# Shaping a minibinder against an Aeromonas maltose acetyltransferase domain-containing protein

The target, possibly one domain of this Aeromonas protein, has the sequence: MEKVVRGAEWQKMVAGEPYDAGDPELKAARERCRRLYHTFNTCWQEKPARDALLHELLGGRGHECAINPPFFCDYGANIFVGENFYANVNCTILDVCEVHIGDNSVIGAGSVVTKDVPANVVAAGNPCRVLRAMTAEELEGVIQR

The starting minibinder, 93 residues long, is: GRPEKIRELIEILKSFSPEEQERFLESLNSFISSDEELTPDVRRQLKLAAIQVEIFFLDPEELAPAFFQVLQNLSPDAFRVFADFLVDFYRRR

The predicted pose of the binder on its target:
Amino acid sequence: MEKVVRGAEWQKMVAGEPYDAGDPELKAARERCRRLYHTFNTCWQEKPARDALLHELLGGRGHECAINPPFFCDYGANIFVGENFYANVNCTILDVCEVHIGDNSVIGAGSVVTKDVPANVVAAGNPCRVLRAMTAEELEGVIQR
Amino acid sequence: GRPEKIRELIEILKSFSPEEQERFLESLNSFISSDEELTPDVRRQLKLAAIQVEIFFLDPEELAPAFFQVLQNLSPDAFRVFADFLVDFYRRR
């Protein structure tokens, strides 16, 4: 997907200002997001194809990230995850504003993420909150190698 | 099948006292770290499953549906290893 120059309503939305959710750009972006995560959630793919869908869906990611379907979000383009990010099944990220999730963090199953999550933590719940820091052992072994 | 087995495993976990929950998590994490026959992929899945067990214990009734999906998502080998470990722990507790 080519980078899109963002209009005024997008800029208001990301800035947390009042905005028109019915604006054509925003509506098209949500429709694109829905199409991408629908494919991600309903069609089994080999890891390269799954990674390509996440690359197209997310605003940014590290080299390794794992999201277990199903996964849901408002735009995808406002989600920025770090290296070795992990999200378990049934997570939702509400990225009307940007959501940044740090390196190595684990999001527990069924979580609804509405705010940034720092690096090196276990976070879960609806709304998602930090539960604890990752242990040294977990950091050594959590991510694919 | 697997869904019925998962329901059994969740009921076993729900039966644990807070002390048993702590002992189970400690024992499980020790097993995952030390067992030489686990492949890297199975070890990773089990480490993540152990984190989800910890989360599940915070509110078992509310988190059972999400945890069911976590167990359903495990590879056949990871599921078998997890299930066998839990049943063995339960029998010896």
């Amino acid at each position: 997907m080519e980078k899109v120059v963002r209009g005024a309503e997008w800029q208001k939305m990301v800035a947390g200002e009042p905005y028109d959710a019915g604006d054509p750009e925003l509506k098209a972006a949500r429709e694109r997001c829905r199409r991408l995560y629908h494919t991600f959630n309903t069609c089994w793919q080999e890891k390269p194809a799954r990674d390509a869908l996440l690359h197209e869906l997310l605003g940014g990611r590290g080299h390794e990230c794992a999201i277990n379907p199903p996964f849901f979000c408002d735009y995808g383009a406002n989600i920025f995850v770090g290296e070795n990010f992990y999200a378990n099944v049934n997570c939702t990220i509400l990225d009307v504003c940007e959501v940044h999730i740090g390196d190595n963090s684990v999001i527990g199953a069924g979580s609804v993420v509405t705010k940034d999550v720092p690096a090196n933590v276990v976070a879960a719940g609806n709304p998602c909150r930090v539960l604890r820091a990752m242990t040294a052992e977990e950091l050594e072994g959590v991510i694919q190698r | 099948g697997r869904p019925e087995k998962i329901r059994e495993l969740i009921e076993i976990l729900k039966s644990f006292s807070p002390e048993e929950q702590e002992r189970f998590l400690e024992s499980l994490n020790s097993f995952i770290s030390s067992d030489e026959e686990l492949t890297p992929d199975v070890r990773r899945q089990l480490k993540l499953a152990a984190i989800q067990v910890e989360i599940f214990f915070l509110d078992p009734e509310e988190l059972a549906p999400a945890f069911f999906q976590v167990l359903q998502n495990l590879s056949p080998d990871a599921f078998r290893v997890f299930a066998d470990f839990l049943v063995d722990f339960y029998r010896r507790r």

Binder helix 3 lies across target strand residues Y86, V122 and A124, between the loop carrying G108 and A109 and the helix carrying E137 to V142. Binder helix 4 meets target loop residues V89, N90 and A109, while helix 2 reaches target E137.

All structures and binding outcomes here are predicted, not measured. Each mutant of the binder is made from, and compared with, the best design so far, called the baseline.

## The target's loops and the edge of its helix

Binder Q52 rests on target G108 and A109, hydrogen-bonding to the A109 backbone, and binder Q69 hydrogen-bonds to target N90. Which direction does binding move with Q to E at position 52 and Q to M at position 69?

Upward, in the prediction, and this mutant becomes the baseline. E52 keeps the old contacts and adds a hydrogen bond to target N88, while M69 lies against target P70, V89 and N90. A carboxylate accepts hydrogen bonds well and methionine suits nonpolar neighbors, so either mutation could be responsible.

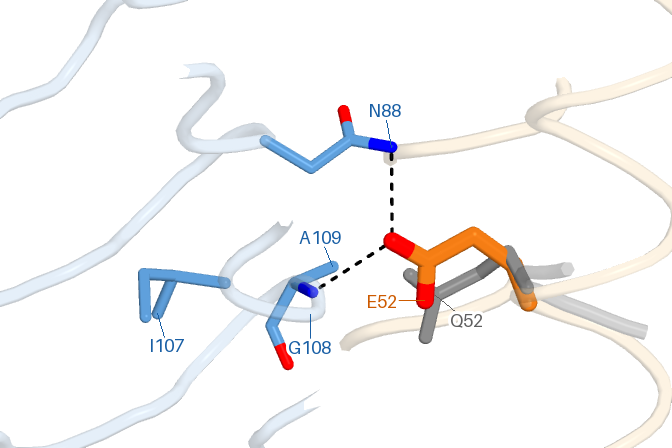
Q to E at position 52 beside target N88, G108 and A109, with the old side chain gray, the new one orange and target residues blue. These views use one predicted model apiece and draw its polar contacts as dashes; the discussion ignores those that don't recur across predictions.

Binder F67, unlike M69 on the loops, has no lasting target contact. Would F to N at position 67 and M to Q at position 69 leave the design binding any differently?

Yes, it is predicted to bind more weakly. Q69 retains only target V89, and N67 makes no lasting contact. Lost methionine packing may matter, as may removing a phenylalanine that could support the binder's fold.

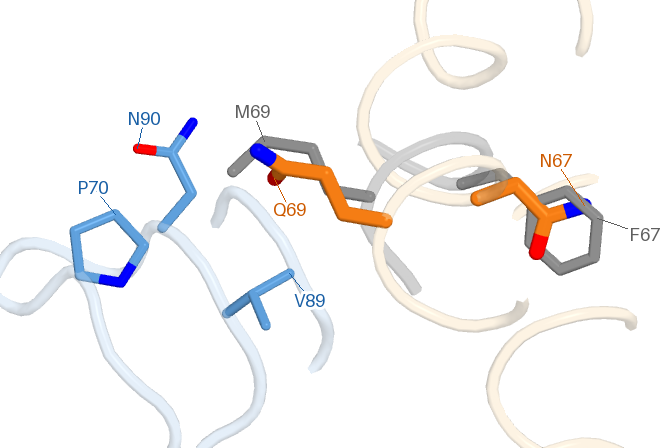
M to Q at position 69 and F to N at position 67, with target P70, V89 and N90.

Binder S33 hydrogen-bonds to target E137. Is binding preserved, improved or reduced following S to A at position 33?

Predicted binding is preserved, and the baseline stays. A33 only grazes E137, suggesting that the hydrogen bond contributes little.

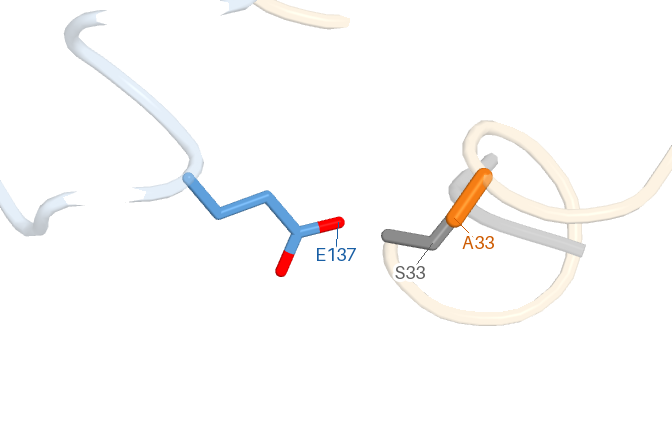
S to A at position 33, with target E137.

## The target's strands and the loops around N88

Binder I51 sits against target V122 and E138, E52 bonds to target N88 and A109, and M69 covers target P70, V89 and N90. Would a mutant with I to T at position 51, E to D at position 52 and M to I at position 69 outcompete the baseline?

No, it is expected to lose badly. No reliable bound arrangement emerges, so new contacts cannot be read. Aspartate may be too short to reach both of glutamate's partners, but any of the mutations could contribute.

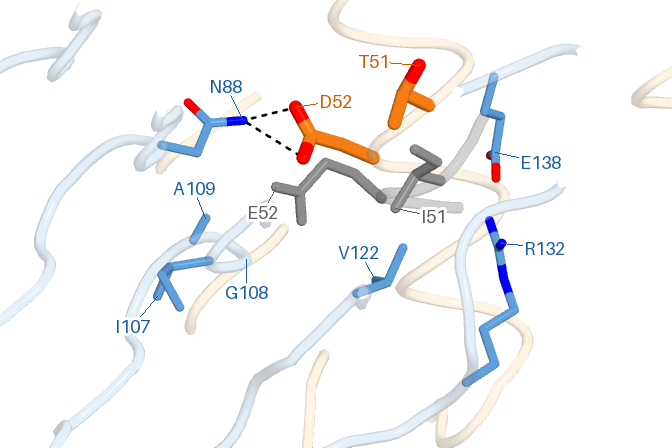
E to D at position 52 and I to T at position 51, with target N88, A109, V122 and E138.

Binder V70 brushes target N88, V89 and A109, overlapping the surface held by I51 and E52. Do I to H at position 51, E to A at position 52 and V to E at position 70 improve recognition?

No, predicted recognition worsens sharply, and the binder cannot be placed with confidence. Alanine cannot make glutamate's side-chain hydrogen bonds, and two nonpolar residues turn polar; these possible costs cannot be separated.

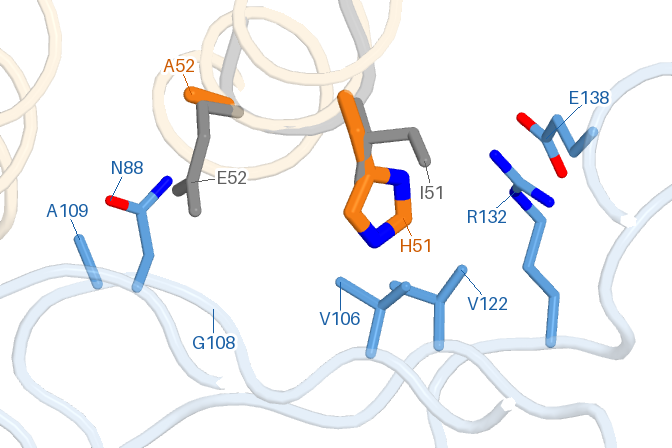
I to H at position 51 and E to A at position 52, laid onto the baseline's pose, with target N88, A109, V122 and E138.

Binder N73 leans on target V89. Were the binder to carry N to R at position 73, how would it fare?

Likely on par with the baseline, which is kept. R73 still meets V89 and hydrogen-bonds to target N68, but the cost of ordering a flexible side chain may offset that gain.

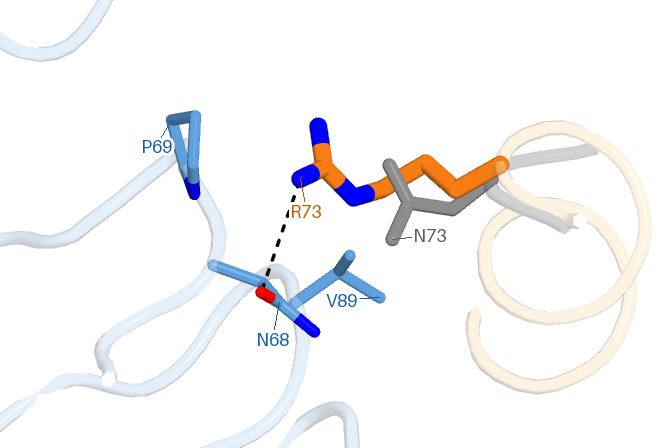
N to R at position 73, with target N68, P69 and V89.

Binder E52 links target N88 to the A109 backbone. Which direction does binding move with E to L at position 52 alone?

Steeply downward, by prediction, with no dependable pose. Leucine offers bulk but no side-chain hydrogen bonds, so this spot appears to need a polar partner.

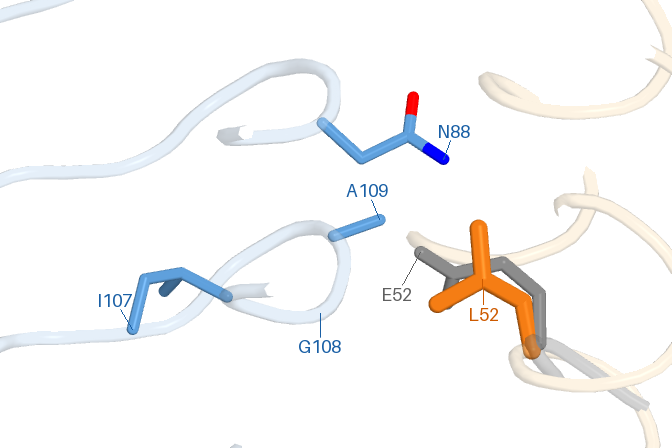
E to L at position 52, laid onto the baseline's pose, with target N88, G108 and A109.

## The target's helix and its surroundings

Binder K47 touches target V142, while binder loop residues S17 and D59 have no regular target partners. Would S to T at position 17, K to F at position 47 and D to N at position 59 change binding?

Yes, modelled binding is stronger, and all three enter the baseline. F47 spreads over target E137, E138 and G141, and binder L48 picks up target V106. Glycine leaves room on a helix where a ring can lie, making F47 a plausible contributor. T17 and N59 make no stable contact, though indirect effects remain possible.

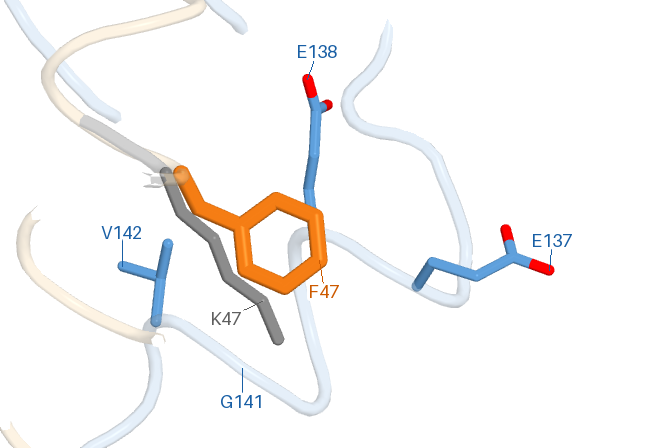
K to F at position 47, with target E137, E138, G141 and V142.

Binder R44 hydrogen-bonds to target Q144 and the V142 backbone, binder A66 rests on target A109, and V70 skims the nearby loops. Is binding preserved, improved or reduced following R to H at position 44, A to F at position 66 and V to Q at position 70?

It is predicted to be greatly reduced. H44 bonds to the backbone of target G141 and V142 but no longer to Q144. F66 adds target N90 and G110, Q70 grazes target N88, and M69 loses target P70. The large ring may crowd helix 4, though the contacts single out no cause.

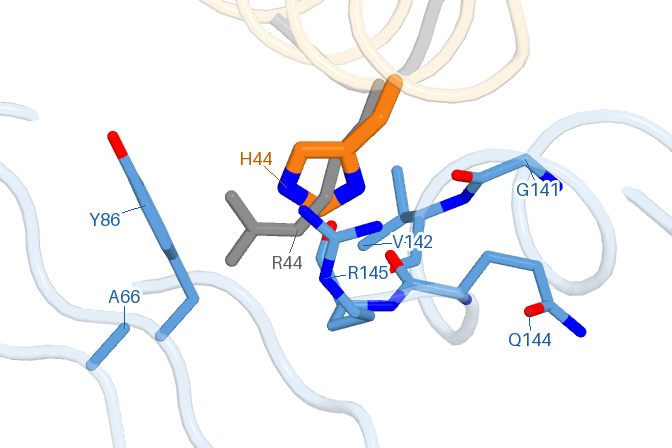
R to H at position 44, with target G141, V142 and Q144.

Binder F47 covers target E137, E138 and G141, and N73 now just brushes target N68. Would a mutant with F to H at position 47 and N to Y at position 73 outcompete the baseline?

Plausibly not; they look evenly matched in the model, so the baseline stands. H47 keeps only G141, while Y73 meets target N68, P69 and V89. A loss and a gain may cancel, or neither may matter much.

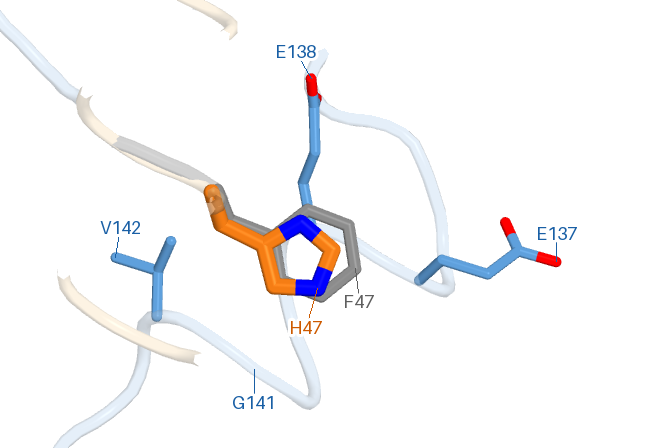
F to H at position 47, with target E137, E138 and G141.

Binder L48 nestles among target Y86, V106 and V142, and N29 hardly reaches target E138. Do N to E at position 29 and L to M at position 48 confer improved recognition?

No, computed recognition is far worse. M48 loses V142, and binder R44 and F47 lose packing on the same target helix. Branched leucine may seat that helix better. E29 has no stable contact, although repulsion from target E138 is possible.

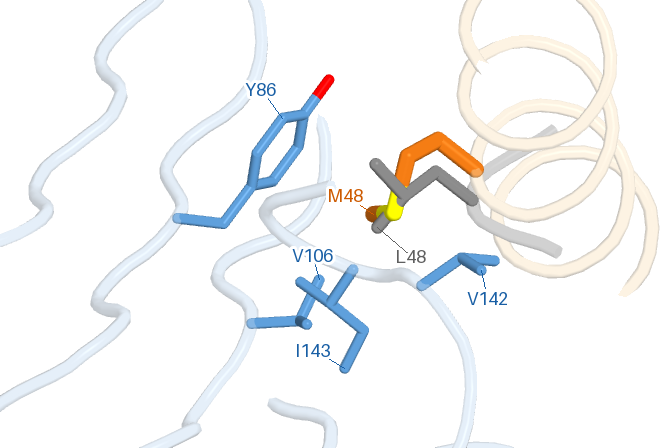
L to M at position 48, with target Y86, V106 and V142.

## The binder's periphery and the length of helix 3

Binder P3, in helix 1, makes no sustained target contact. With P to E at position 3, how would the binder fare?

Likely level with the baseline, which keeps its proline. E3 finds no target partner either, as expected away from the interface.

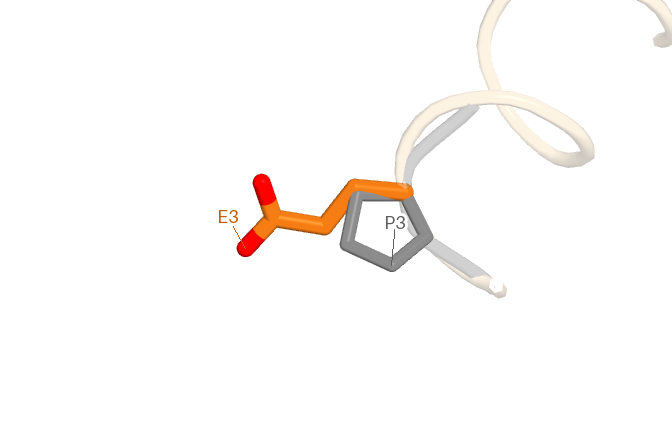
P to E at position 3, with no target residue near enough to draw.

Binder F47 lies on the target helix, and E52 bonds to target N88 and A109. Which way does binding move with F to M at position 47 and E to L at position 52?

Far downward, the prediction says, with no trustworthy placement. L52 alone already has this effect, so little can be learned about M47.

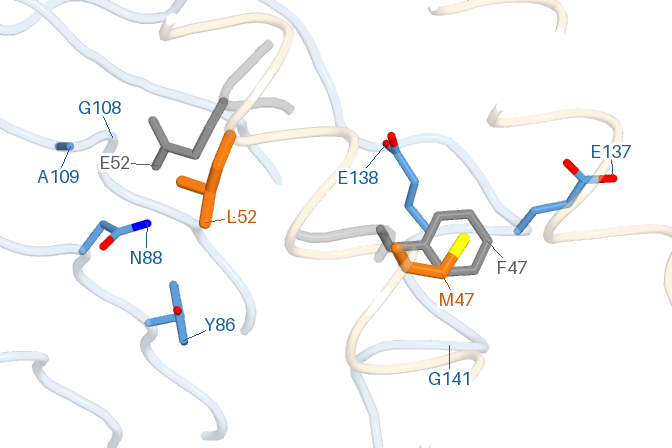
E to L at position 52 and F to M at position 47, with target N88, A109, E138 and G141.

Binder I55 contacts target A124. Would I to L at position 55 make any difference to binding?

Essentially none is predicted, and I55 stays. L55 touches target G108 as well as A124, while binder L58 loses target L131. This patch seems to accept either nonpolar shape.

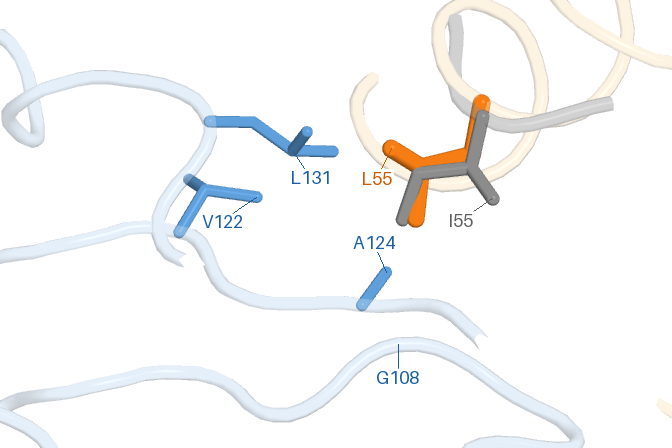
I to L at position 55, with target G108, A124 and L131.

Binder R44 holds target V142 and Q144, and E54 forms a salt bridge with target R132. Is binding preserved, improved or reduced following R to Y at position 44 and E to Q at position 54?

Heavily reduced, as computed. Y44 shifts to target R145, Q54 makes only a hydrogen bond to R132, and binder L48 loses target V106 and V142. Helix 3 probably loosens at both mutated sites, with the share of each unknown.

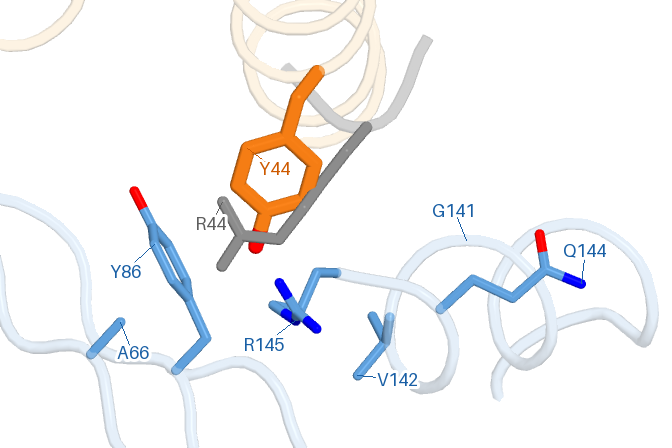
R to Y at position 44, with target V142, Q144 and R145.

## Binder helix 4 against the target's loops

Binder A66 touches target A109, and M69 lies on target P70 and V89. Would a mutant with A to R at position 66 and M to I at position 69 outcompete the baseline?

No, it is predicted to lose. R66 adds target N90 and G110, but I69 keeps only V89. Isoleucine may lack the reach for P70, or arginine may be too large here.

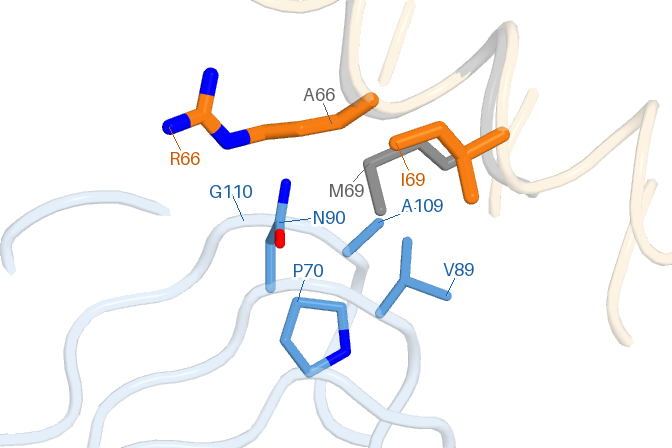
A to R at position 66 and M to I at position 69, with target P70, V89, N90 and A109.

Binder A66 offers target A109 just a methyl group. Does A to V at position 66 confer improved recognition?

Yes, predicted recognition improves, giving a new baseline. V66 still contacts A109, while binder M69 gains target N90 and N73 gains target V89. A modest increase in nonpolar bulk probably settles helix 4 without crowding it.

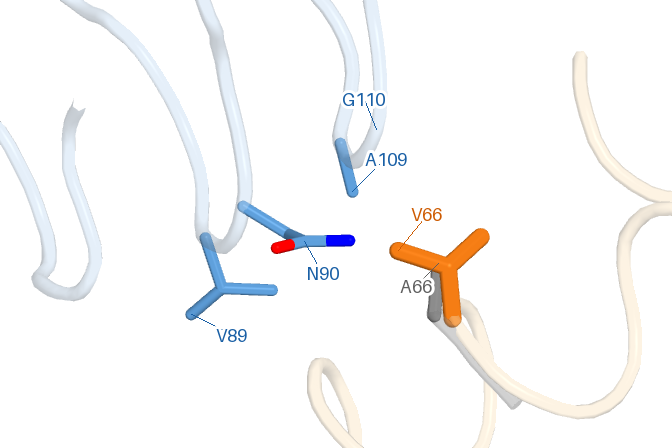
A to V at position 66, with target V89, N90, A109 and G110.

## The patch around target Y86, V106 and V142

Binder L48 touches all three of these residues, while S33 grazes target E137. Were the binder to carry S to Q at position 33 and L to M at position 48, how would it fare?

Likely worse than the baseline. Q33 still only grazes E137, and both M48 and binder R44 lose target V142. Both mutants carrying M48 lose this packing, which implicates methionine without isolating it.

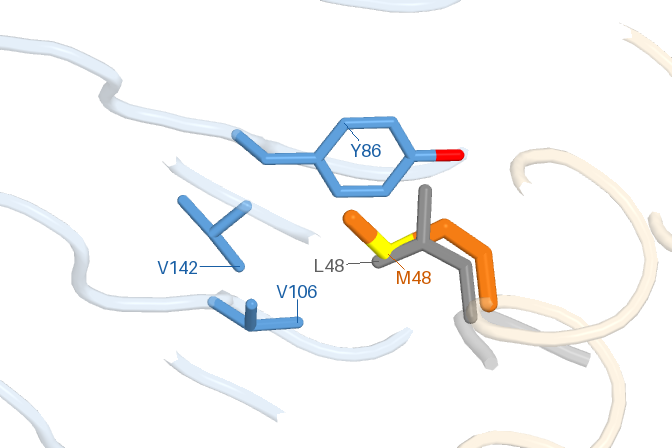
L to M at position 48, with target Y86, V106 and V142.

Binder L48 fills this patch, E52 bonds to target N88 and A109, and V66 rests on target A109. Which direction does binding move with L to W at position 48, E to T at position 52 and V to M at position 66?

Sharply downward in the model. W48 keeps leucine's partners, but binder R44 loses target V142 and Q144. T52 retains only the N88 bond, and M66 trades A109 for target N90 and G110. The larger side chains may displace the binder, and threonine seems too short to span both loops.

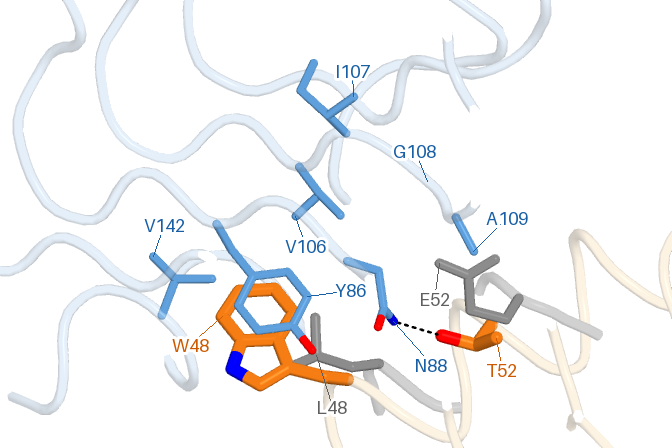
L to W at position 48 and E to T at position 52, with target Y86, N88, A109 and V142.

## The whole interface

The best design, predicted to bind far better than the start, carries T17, F47, E52, N59, V66 and M69: GRPEKIRELIEILKSFTPEEQERFLESLNSFISSDEELTPDVRRQLFLAAIEVEIFFLNPEELAPVFFMVLQNLSPDAFRVFADFLVDFYRRR

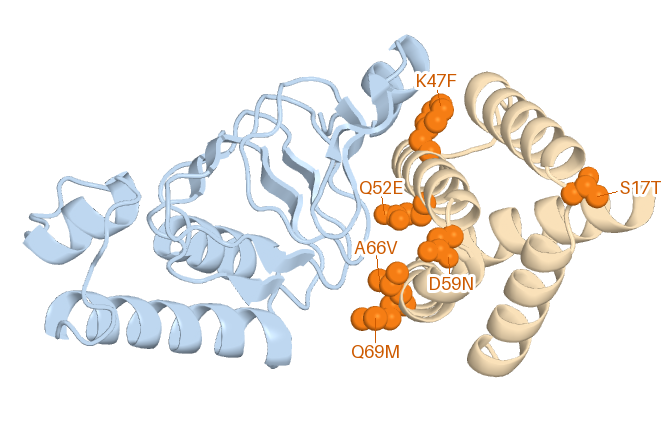
The final complex, with the target pale blue, the binder pale orange and the side chains that differ from the start as orange spheres.

The predictions most clearly favor glutamate at binder position 52, reaching target N88 and the A109 backbone, and a compact valine at 66 against target A109. From combined mutations, they also favor methionine at 69 across target P70, V89 and N90, phenylalanine at 47 over target G141, and leucine at 48 among target Y86, V106 and V142. Similarly shared evidence supports arginine at 44 for target V142 and Q144, isoleucine at 51 on target V122, and glutamate at 54 opposite target R132.

Binder positions 3, 33, 55 and 73 tolerate the single mutations tried. The predictions disfavor leucine at 52, along with mutants that shorten that side chain, replace leucine at 48 or put large residues at 66. They favor keeping the target's helix and loops engaged together over simply adding contacts.